# Nanobody design review: acyl-coenzyme A thioesterase THEM4

The target is acyl-coenzyme A thioesterase THEM4 from Bacteria division WOR-3.

Target sequence: MPVKNSGNCFACGPNNEHGLRLDIRPNTEGVEFVFTPPARFQGWDGIVHGGIVSTLLDELIAWACSDRGFEAVTGELVVRFRKPLPVGRPVRGIGRIVREKGRLLVGESRLLDEAGETIAEAGGKMMKA

Starting nanobody, numbered sequentially along the chain: EVQLVESGGGLVQPGGSLRLSCTTSTSLFSLYRIGWYRQAPGKQRELVASIVIGIRTYYADSMKGRFTISRDNARNTVFLEMNNLTTEDTAVYYCNAAVRLRGRTFQHYWGQGTQVTVSS

Modelled complex:
Amino acid sequence: MPVKNSGNCFACGPNNEHGLRLDIRPNTEGVEFVFTPPARFQGWDGIVHGGIVSTLLDELIAWACSDRGFEAVTGELVVRFRKPLPVGRPVRGIGRIVREKGRLLVGESRLLDEAGETIAEAGGKMMKA
Amino acid sequence: EVQLVESGGGLVQPGGSLRLSCTTSTSLFSLYRIGWYRQAPGKQRELVASIVIGIRTYYADSMKGRFTISRDNARNTVFLEMNNLTTEDTAVYYCNAAVRLRGRTFQHYWGQGTQVTVSS
Repeated sequence: MPVKNSGNCFACGPNNEHGLRLDIRPNTEGVEFVFTPPARFQGWDGIVHGGIVSTLLDELIAWACSDRGFEAVTGELVVRFRKPLPVGRPVRGIGRIVREKGRLLVGESRLLDEAGETIAEAGGKMMKA
Repeated sequence: EVQLVESGGGLVQPGGSLRLSCTTSTSLFSLYRIGWYRQAPGKQRELVASIVIGIRTYYADSMKGRFTISRDNARNTVFLEMNNLTTEDTAVYYCNAAVRLRGRTFQHYWGQGTQVTVSS
């Protein structure tokens, strides 16, 4: 299934004024970002909504696919929430592809706090489009 | 616009080696990624090896350490060194450059390809 990106992605699209506008860049194992979530992304007061955390983790895996040259659609995302992500504090995201077989790309992503401790992590099964 | 010119293809015996070159019309540092693809008759084009500029190299599993991608920044040239070639490596080899546009979107540029033929 062909897919198209016109810059309106909620996670990284520069044309989505209500999106996260993540600035994701490559690193030696995959991709990364630093992001400071504003309060408008909270669920409980002062705590980033779990759906936003999941979006961050998914986009890291999706971008890792794109970094390798593949457009891919998420088939499965399994998220483990370790601790709350406070609004207003920087979070570092890292993502990579750990296995490739045919049309399947298996990726991993993590969010790290300022001390380098894991806030949340995910594994994903991505299907090449 | 990025122009790519491949060279170095030809006829080689099984077990032999070839070095392909791809020269770009712009600095390699202006690219996000550059690499080599190949297409055998009747088959889909497949990624062989690539460089995310300044960061990382990637090799398709089927190359199994026989192929090496490298670059000469001063000459805006990327190389594919191919060793221990077999008839299954016979294909047209293409250079591809990807320039990051915005978000997760890339503009791709392709060379015209160079033929590699492995036969005894």

Every structure and every change in binding described here is predicted rather than measured.

## The aromatic contacts

Trial 1 makes Y32F/I55P/Y58L, and the predicted hold on the target is much looser than that of the template, the best design so far. In the template, binder Y32 in CDR1 lies against target P26 and D67 and hydrogen-bonds to D67. In CDR2, I55 rests on target P26 and N27, while Y58 rests on target R68 and hydrogen-bonds to target E100. The edits remove both hydroxyls and constrain the backbone with proline. No reliable complex emerges, and the blame cannot be assigned to one edit.

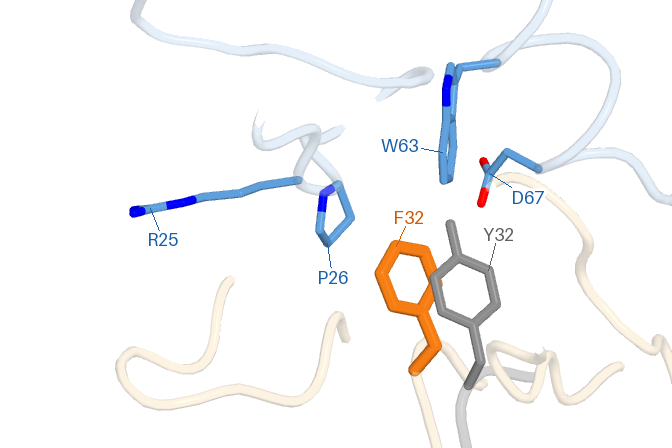
Y32F near target P26, W63 and D67, with the old side chain gray, the new one orange and target residues blue. These views use one predicted model apiece and draw its polar contacts as dashes; the text counts only contacts that most of the models share.

Trial 2, F106E, behaves as a severely compromised binder in the prediction. Binder F106 in CDR3 lies against S66 on a target helix, and the variant has no dependable placement. Glutamate probably suits this spot poorly because it replaces a broad nonpolar ring with a charge that prefers water.

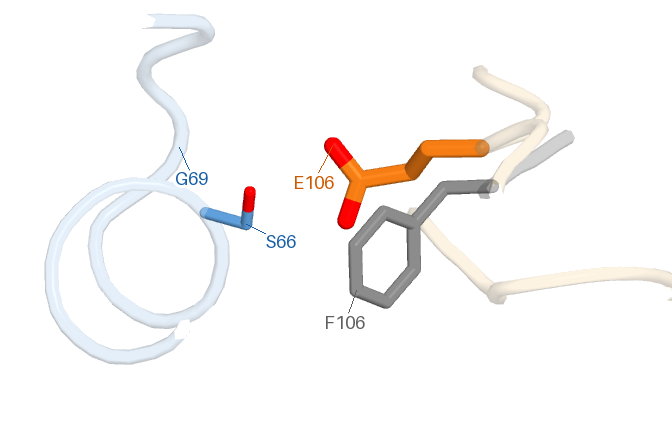
F106E laid onto the template's pose, beside target S66 and G69.

## CDR1 and the interface arginines

In trial 3, the F29S variant is expected to bind about as well as the template. Neither side chain at this CDR1 position keeps contact with the target, which may explain the tolerance. The backbone of binder R104 gains a hydrogen bond to target N5 without evident benefit, and the edit is not kept.

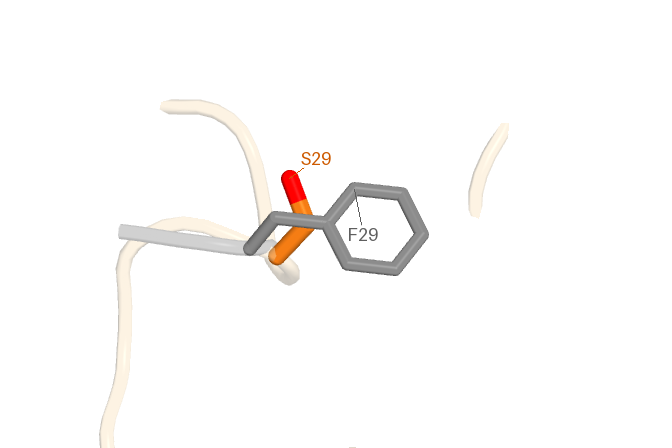
F29S, with no target residue near enough to draw.

Trial 4 makes R33G/G103A/R104K, and the modelled grip is far looser. Binder R33 in CDR1 hydrogen-bonds to the backbone of target S66 and D67, which a glycine has no side chain to reach. In CDR3, G103 grazes target C12, P14 and W63, while R104 forms a salt bridge with target E59 and lies along A62, W63 and S66. Lysine keeps the charge but lacks arginine's flat, branched tip. The variant cannot be placed reliably, and any of the edits could be responsible.

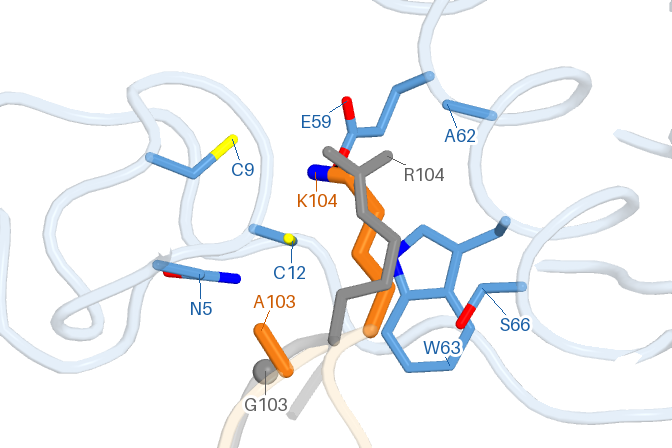
R104K and G103A near target C12, E59, A62, W63 and S66.

Trial 5, R100V, is predicted to be a weaker binder. Binder R100 in CDR3 hydrogen-bonds to the backbone of target I24 and leans on target W63. The variant's pose is uncertain, but valine is short and nonpolar, so it likely does neither job.

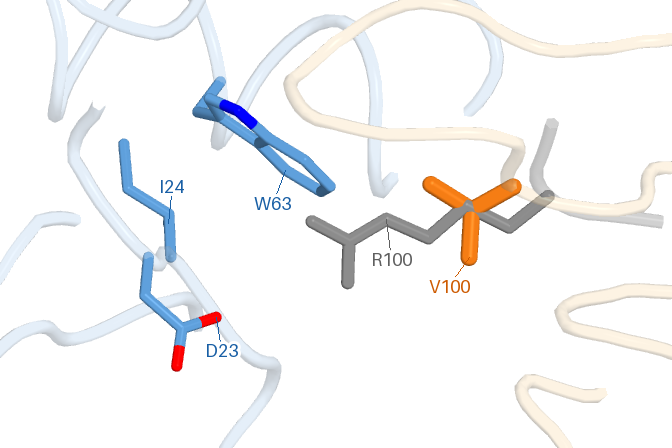
R100V near target D23, I24 and W63.

In trial 6, the Y32P/R56G/Y58W variant is computed to bind much worse, with no trustworthy pose. Binder R56 in CDR2 hydrogen-bonds to the target loop backbone at N27, T28 and G30, rests on E29 and G30, and forms a salt bridge with target D67. Glycine gives up that side chain entirely. Both tyrosines are also replaced, so the individual costs are unknown.

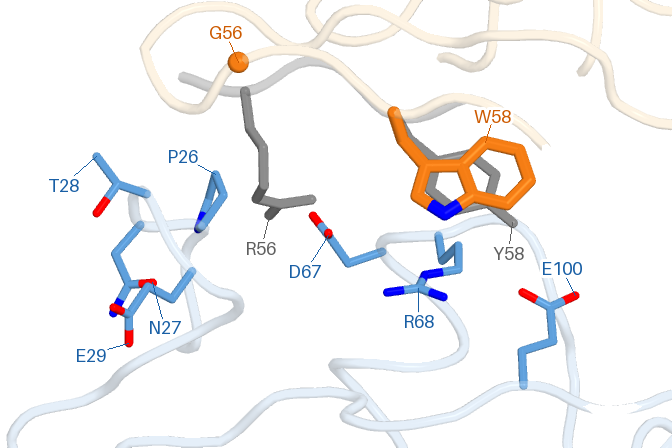
R56G and Y58W laid onto the template's pose, near target N27, T28, E29, D67, R68 and E100.

## Around target P26

Trial 7 makes I53R, and the predicted hold is neither tighter nor looser. Binder I53 in CDR2 has no lasting contact, whereas the longer arginine reaches target P26. Binder Y32 also gains contact with target W63, and binder V52 with target D67, but binder R56 loses its bond to the target T28 backbone. These changes may offset one another, and the template stays as it is.

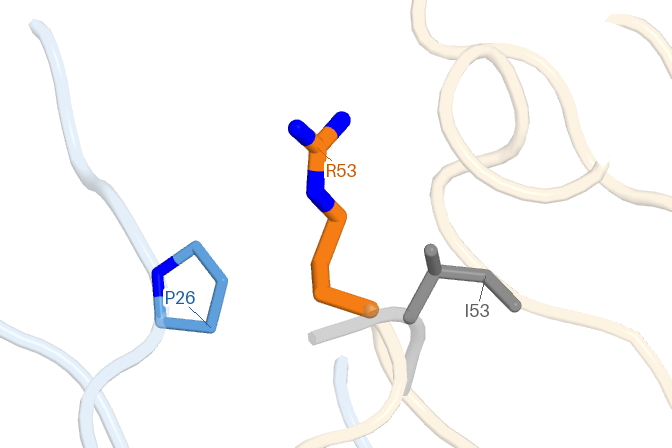
I53R beside target P26.

Trial 8, Y32G, comes out as a poorer binder in the model. Glycine loses the tyrosine's packing against target P26 and D67 and its hydrogen bond to D67. Binder R56 again lets go of target T28. The missing tyrosine is the likelier cause, since the T28 bond also disappears in trial 7 without a net penalty.

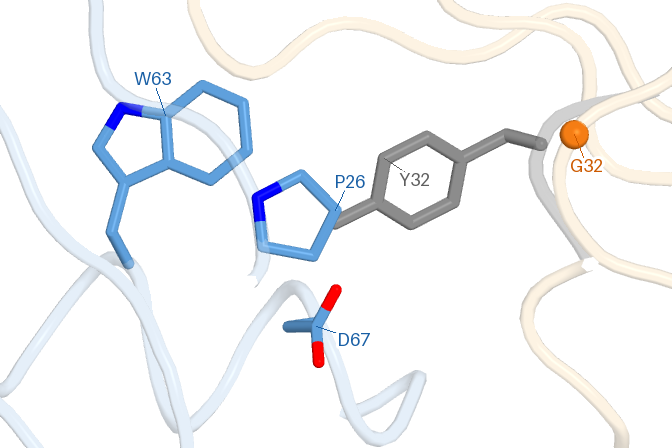
Y32G near target P26, W63 and D67.

In trial 9, the Y32W variant is also expected to bind worse, and its placement is unreliable. Tryptophan is aromatic, but it is bulkier and holds its hydrogen-bond donor in a different place. Together with the glycine result, this suggests that the site favors tyrosine's shape and a hydroxyl that reaches target D67.

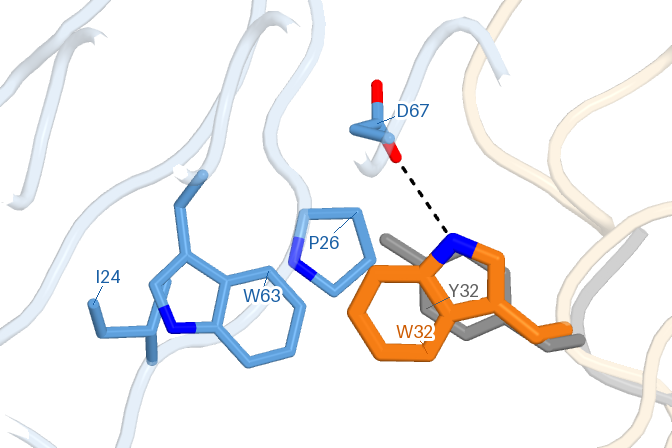
Y32W near target I24, P26, W63 and D67.

## The target helix and its surroundings

Trial 10 makes R104L, and the computed hold is much looser, with no convincing complex. Leucine could offer nonpolar surface to target A62 and W63, but it cannot pair with target E59. This single edit shows that binder R104 matters in its own right, probably for its combination of reach and charge.

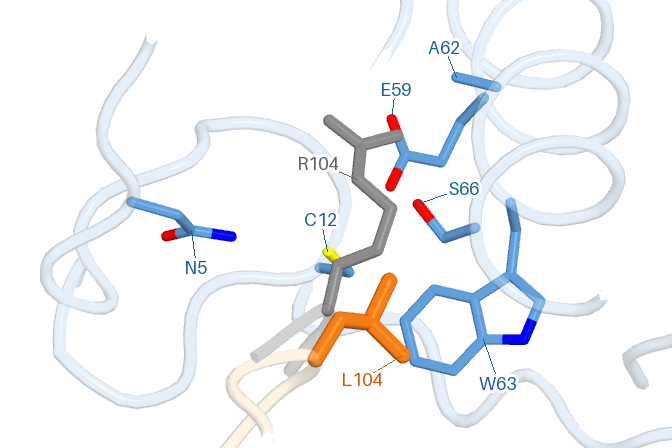
R104L laid onto the template's pose, near target E59, A62, W63 and S66.

Trial 11, L31F, is predicted to be an improved binder and becomes the template. Neither leucine nor phenylalanine at this CDR1 position touches the target consistently, so the contacts do not explain the gain. The ring might help shape the loop that carries binder Y32 and R33.

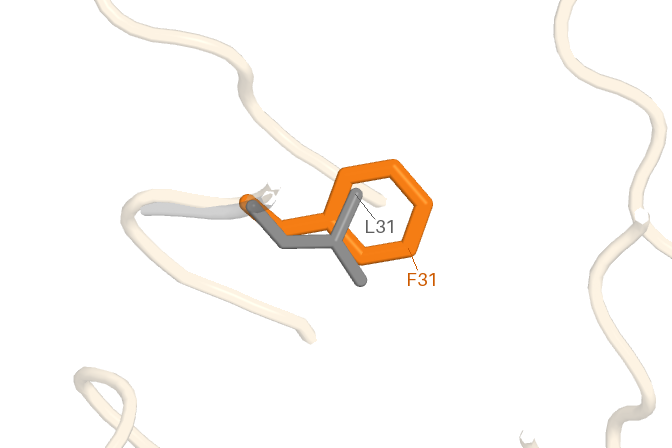
L31F, with no target residue close enough to show.

In trial 12, the I53R/Y58E/R102G variant is modelled to bind better, and all three edits carry forward. Binder R53 again reaches target P26. Binder Y58, which here rests on target R68 and F70 and hydrogen-bonds to target E100, gives way to a glutamate that forms a salt bridge with R68, despite sitting near the like charge of target D67. In CDR3, binder R102 lies against target P14, which the glycine only brushes.

The nanobody framework also joins in. Its Y37 hydrogen-bonds to the target R68 backbone and rests on target F70, and its Q44 meets target G102. Binder R100 loses a salt bridge that the previous template makes with target D23. The new charge pair and framework contacts are plausible sources of the gain, but no edit can take sole credit; I53R alone made no difference on the earlier template.

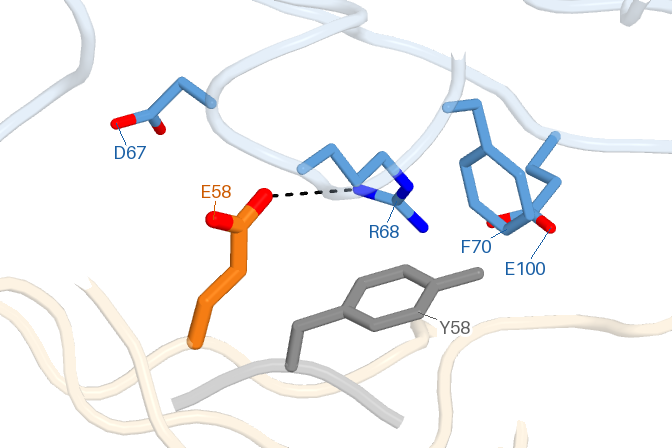
Y58E near target D67, R68, F70 and E100.

## The target loops at N27 and N5

Trial 13 makes R56K, and the predicted grip is far looser. Lysine keeps the salt bridge with target D67, rests against it, and still hydrogen-bonds to the target G30 backbone. However, it loses the bond to target N27 and the packing along T28, E29 and G30. Binder R33 also loses its bond to target D67 and its contact with R68. Positive charge alone appears insufficient, probably because arginine's broad tip can engage the loop and the helix together.

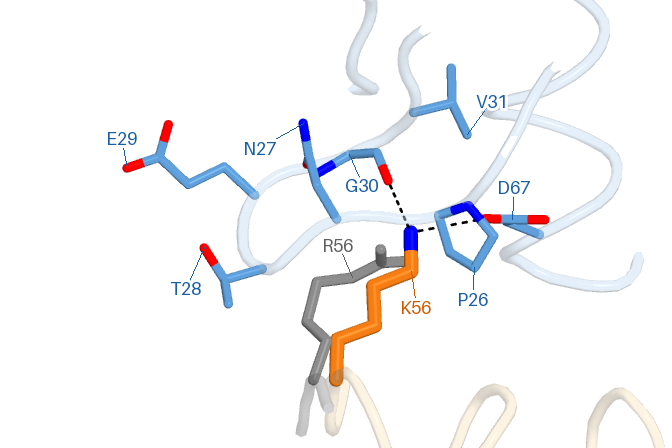
R56K near target N27, T28, E29, G30 and D67.

Trial 14, L28I, behaves as a stronger binder in the prediction and becomes the template. Neither side chain at this CDR1 position stays in contact with the target. The backbone of binder R104 gains a hydrogen bond to target N5, but that bond also appears in trial 3 without a gain. The contacts therefore leave the result unexplained.

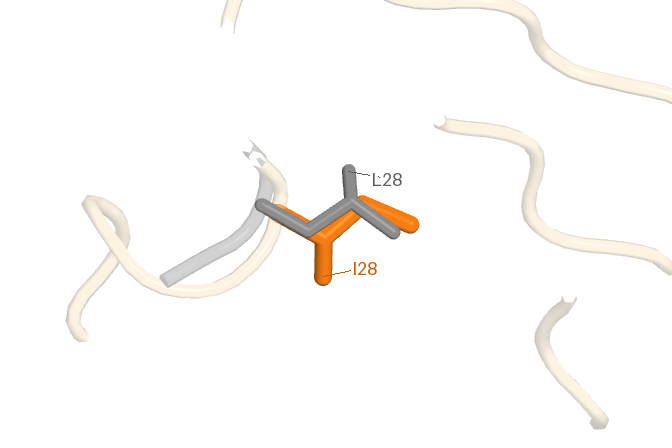
L28I, with no target residue within drawing range.

In trial 15, the R33K/G103L/R104D variant is expected to bind much worse, and no credible pose is found. Binder R104 now pairs with both target E59 and E71, so aspartate would bring a negative charge toward an acidic patch. Leucine adds bulk where binder G103 skims the target, and lysine may not reproduce binder R33's bonds to the target backbone. All are plausible costs, but this trial does not separate them.

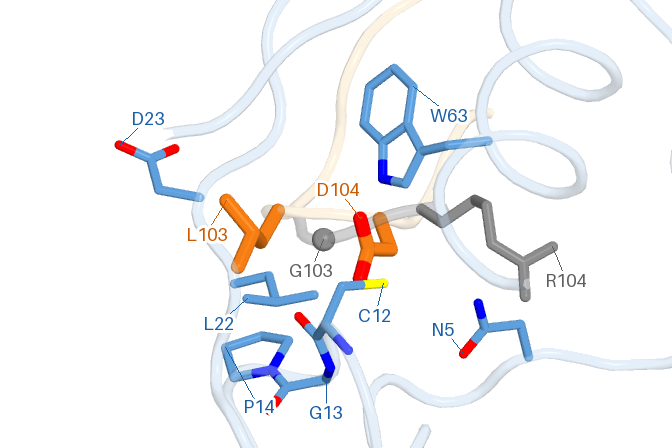
R104D and G103L laid onto the template's pose, near target N5, C12, P14 and W63.

Trial 16 makes T105N, and the modelled hold is essentially unchanged. Binder T105 in CDR3 hydrogen-bonds to the backbone of target N5. Asparagine keeps that bond and adds some packing against N5, suggesting that either small polar residue serves. The edit is not kept.

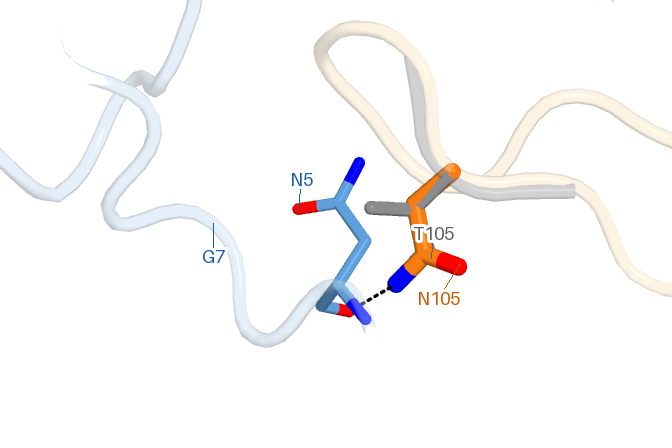
T105N beside target N5 and G7.

## The whole interface

The best design is the template from trial 14, carrying L28I/L31F/I53R/Y58E/R102G. It is predicted to bind far better than the starting nanobody, and its interface is modelled with confidence.

Final sequence: EVQLVESGGGLVQPGGSLRLSCTTSTSIFSFYRIGWYRQAPGKQRELVASIVRGIRTEYADSMKGRFTISRDNARNTVFLEMNNLTTEDTAVYYCNAAVRLGGRTFQHYWGQGTQVTVSS

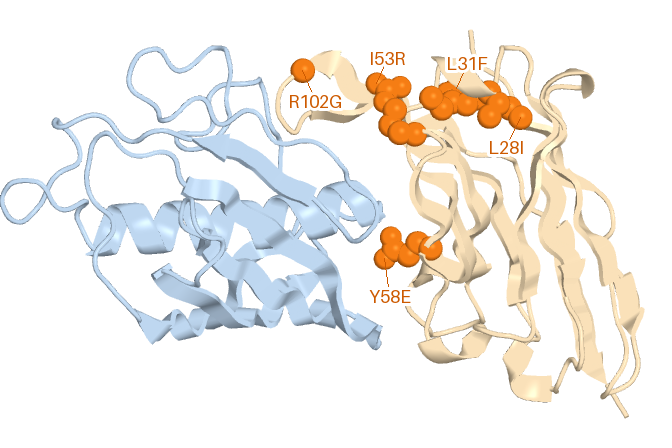
The final complex, with the target pale blue, the binder pale orange and side chains that differ from the start shown as orange spheres.

The predictions favor a binder that covers the target helix from E59 to R68 and the neighboring loop from I24 to G30. On the binder, they favor arginine at 56 to link that loop to target D67, arginine at 104 to pair with target E59 and E71, and arginine at 100 to reach target I24 and W63. They also favor tyrosine at 32 against target P26 and D67, and phenylalanine over glutamate at 106 against target W63 and S66. Binder R33 bonds to the helix backbone and looks worth keeping, although it is never edited alone.

Around this core, the predictions favor binder I28 and F31, for reasons the contacts do not reveal, and R53, E58 and G102 as a set. They argue against shortening the core arginines, using lysine at 56 even though it preserves the charge, putting glycine or tryptophan at 32, and placing an acid at 106 or, less certainly, at 104.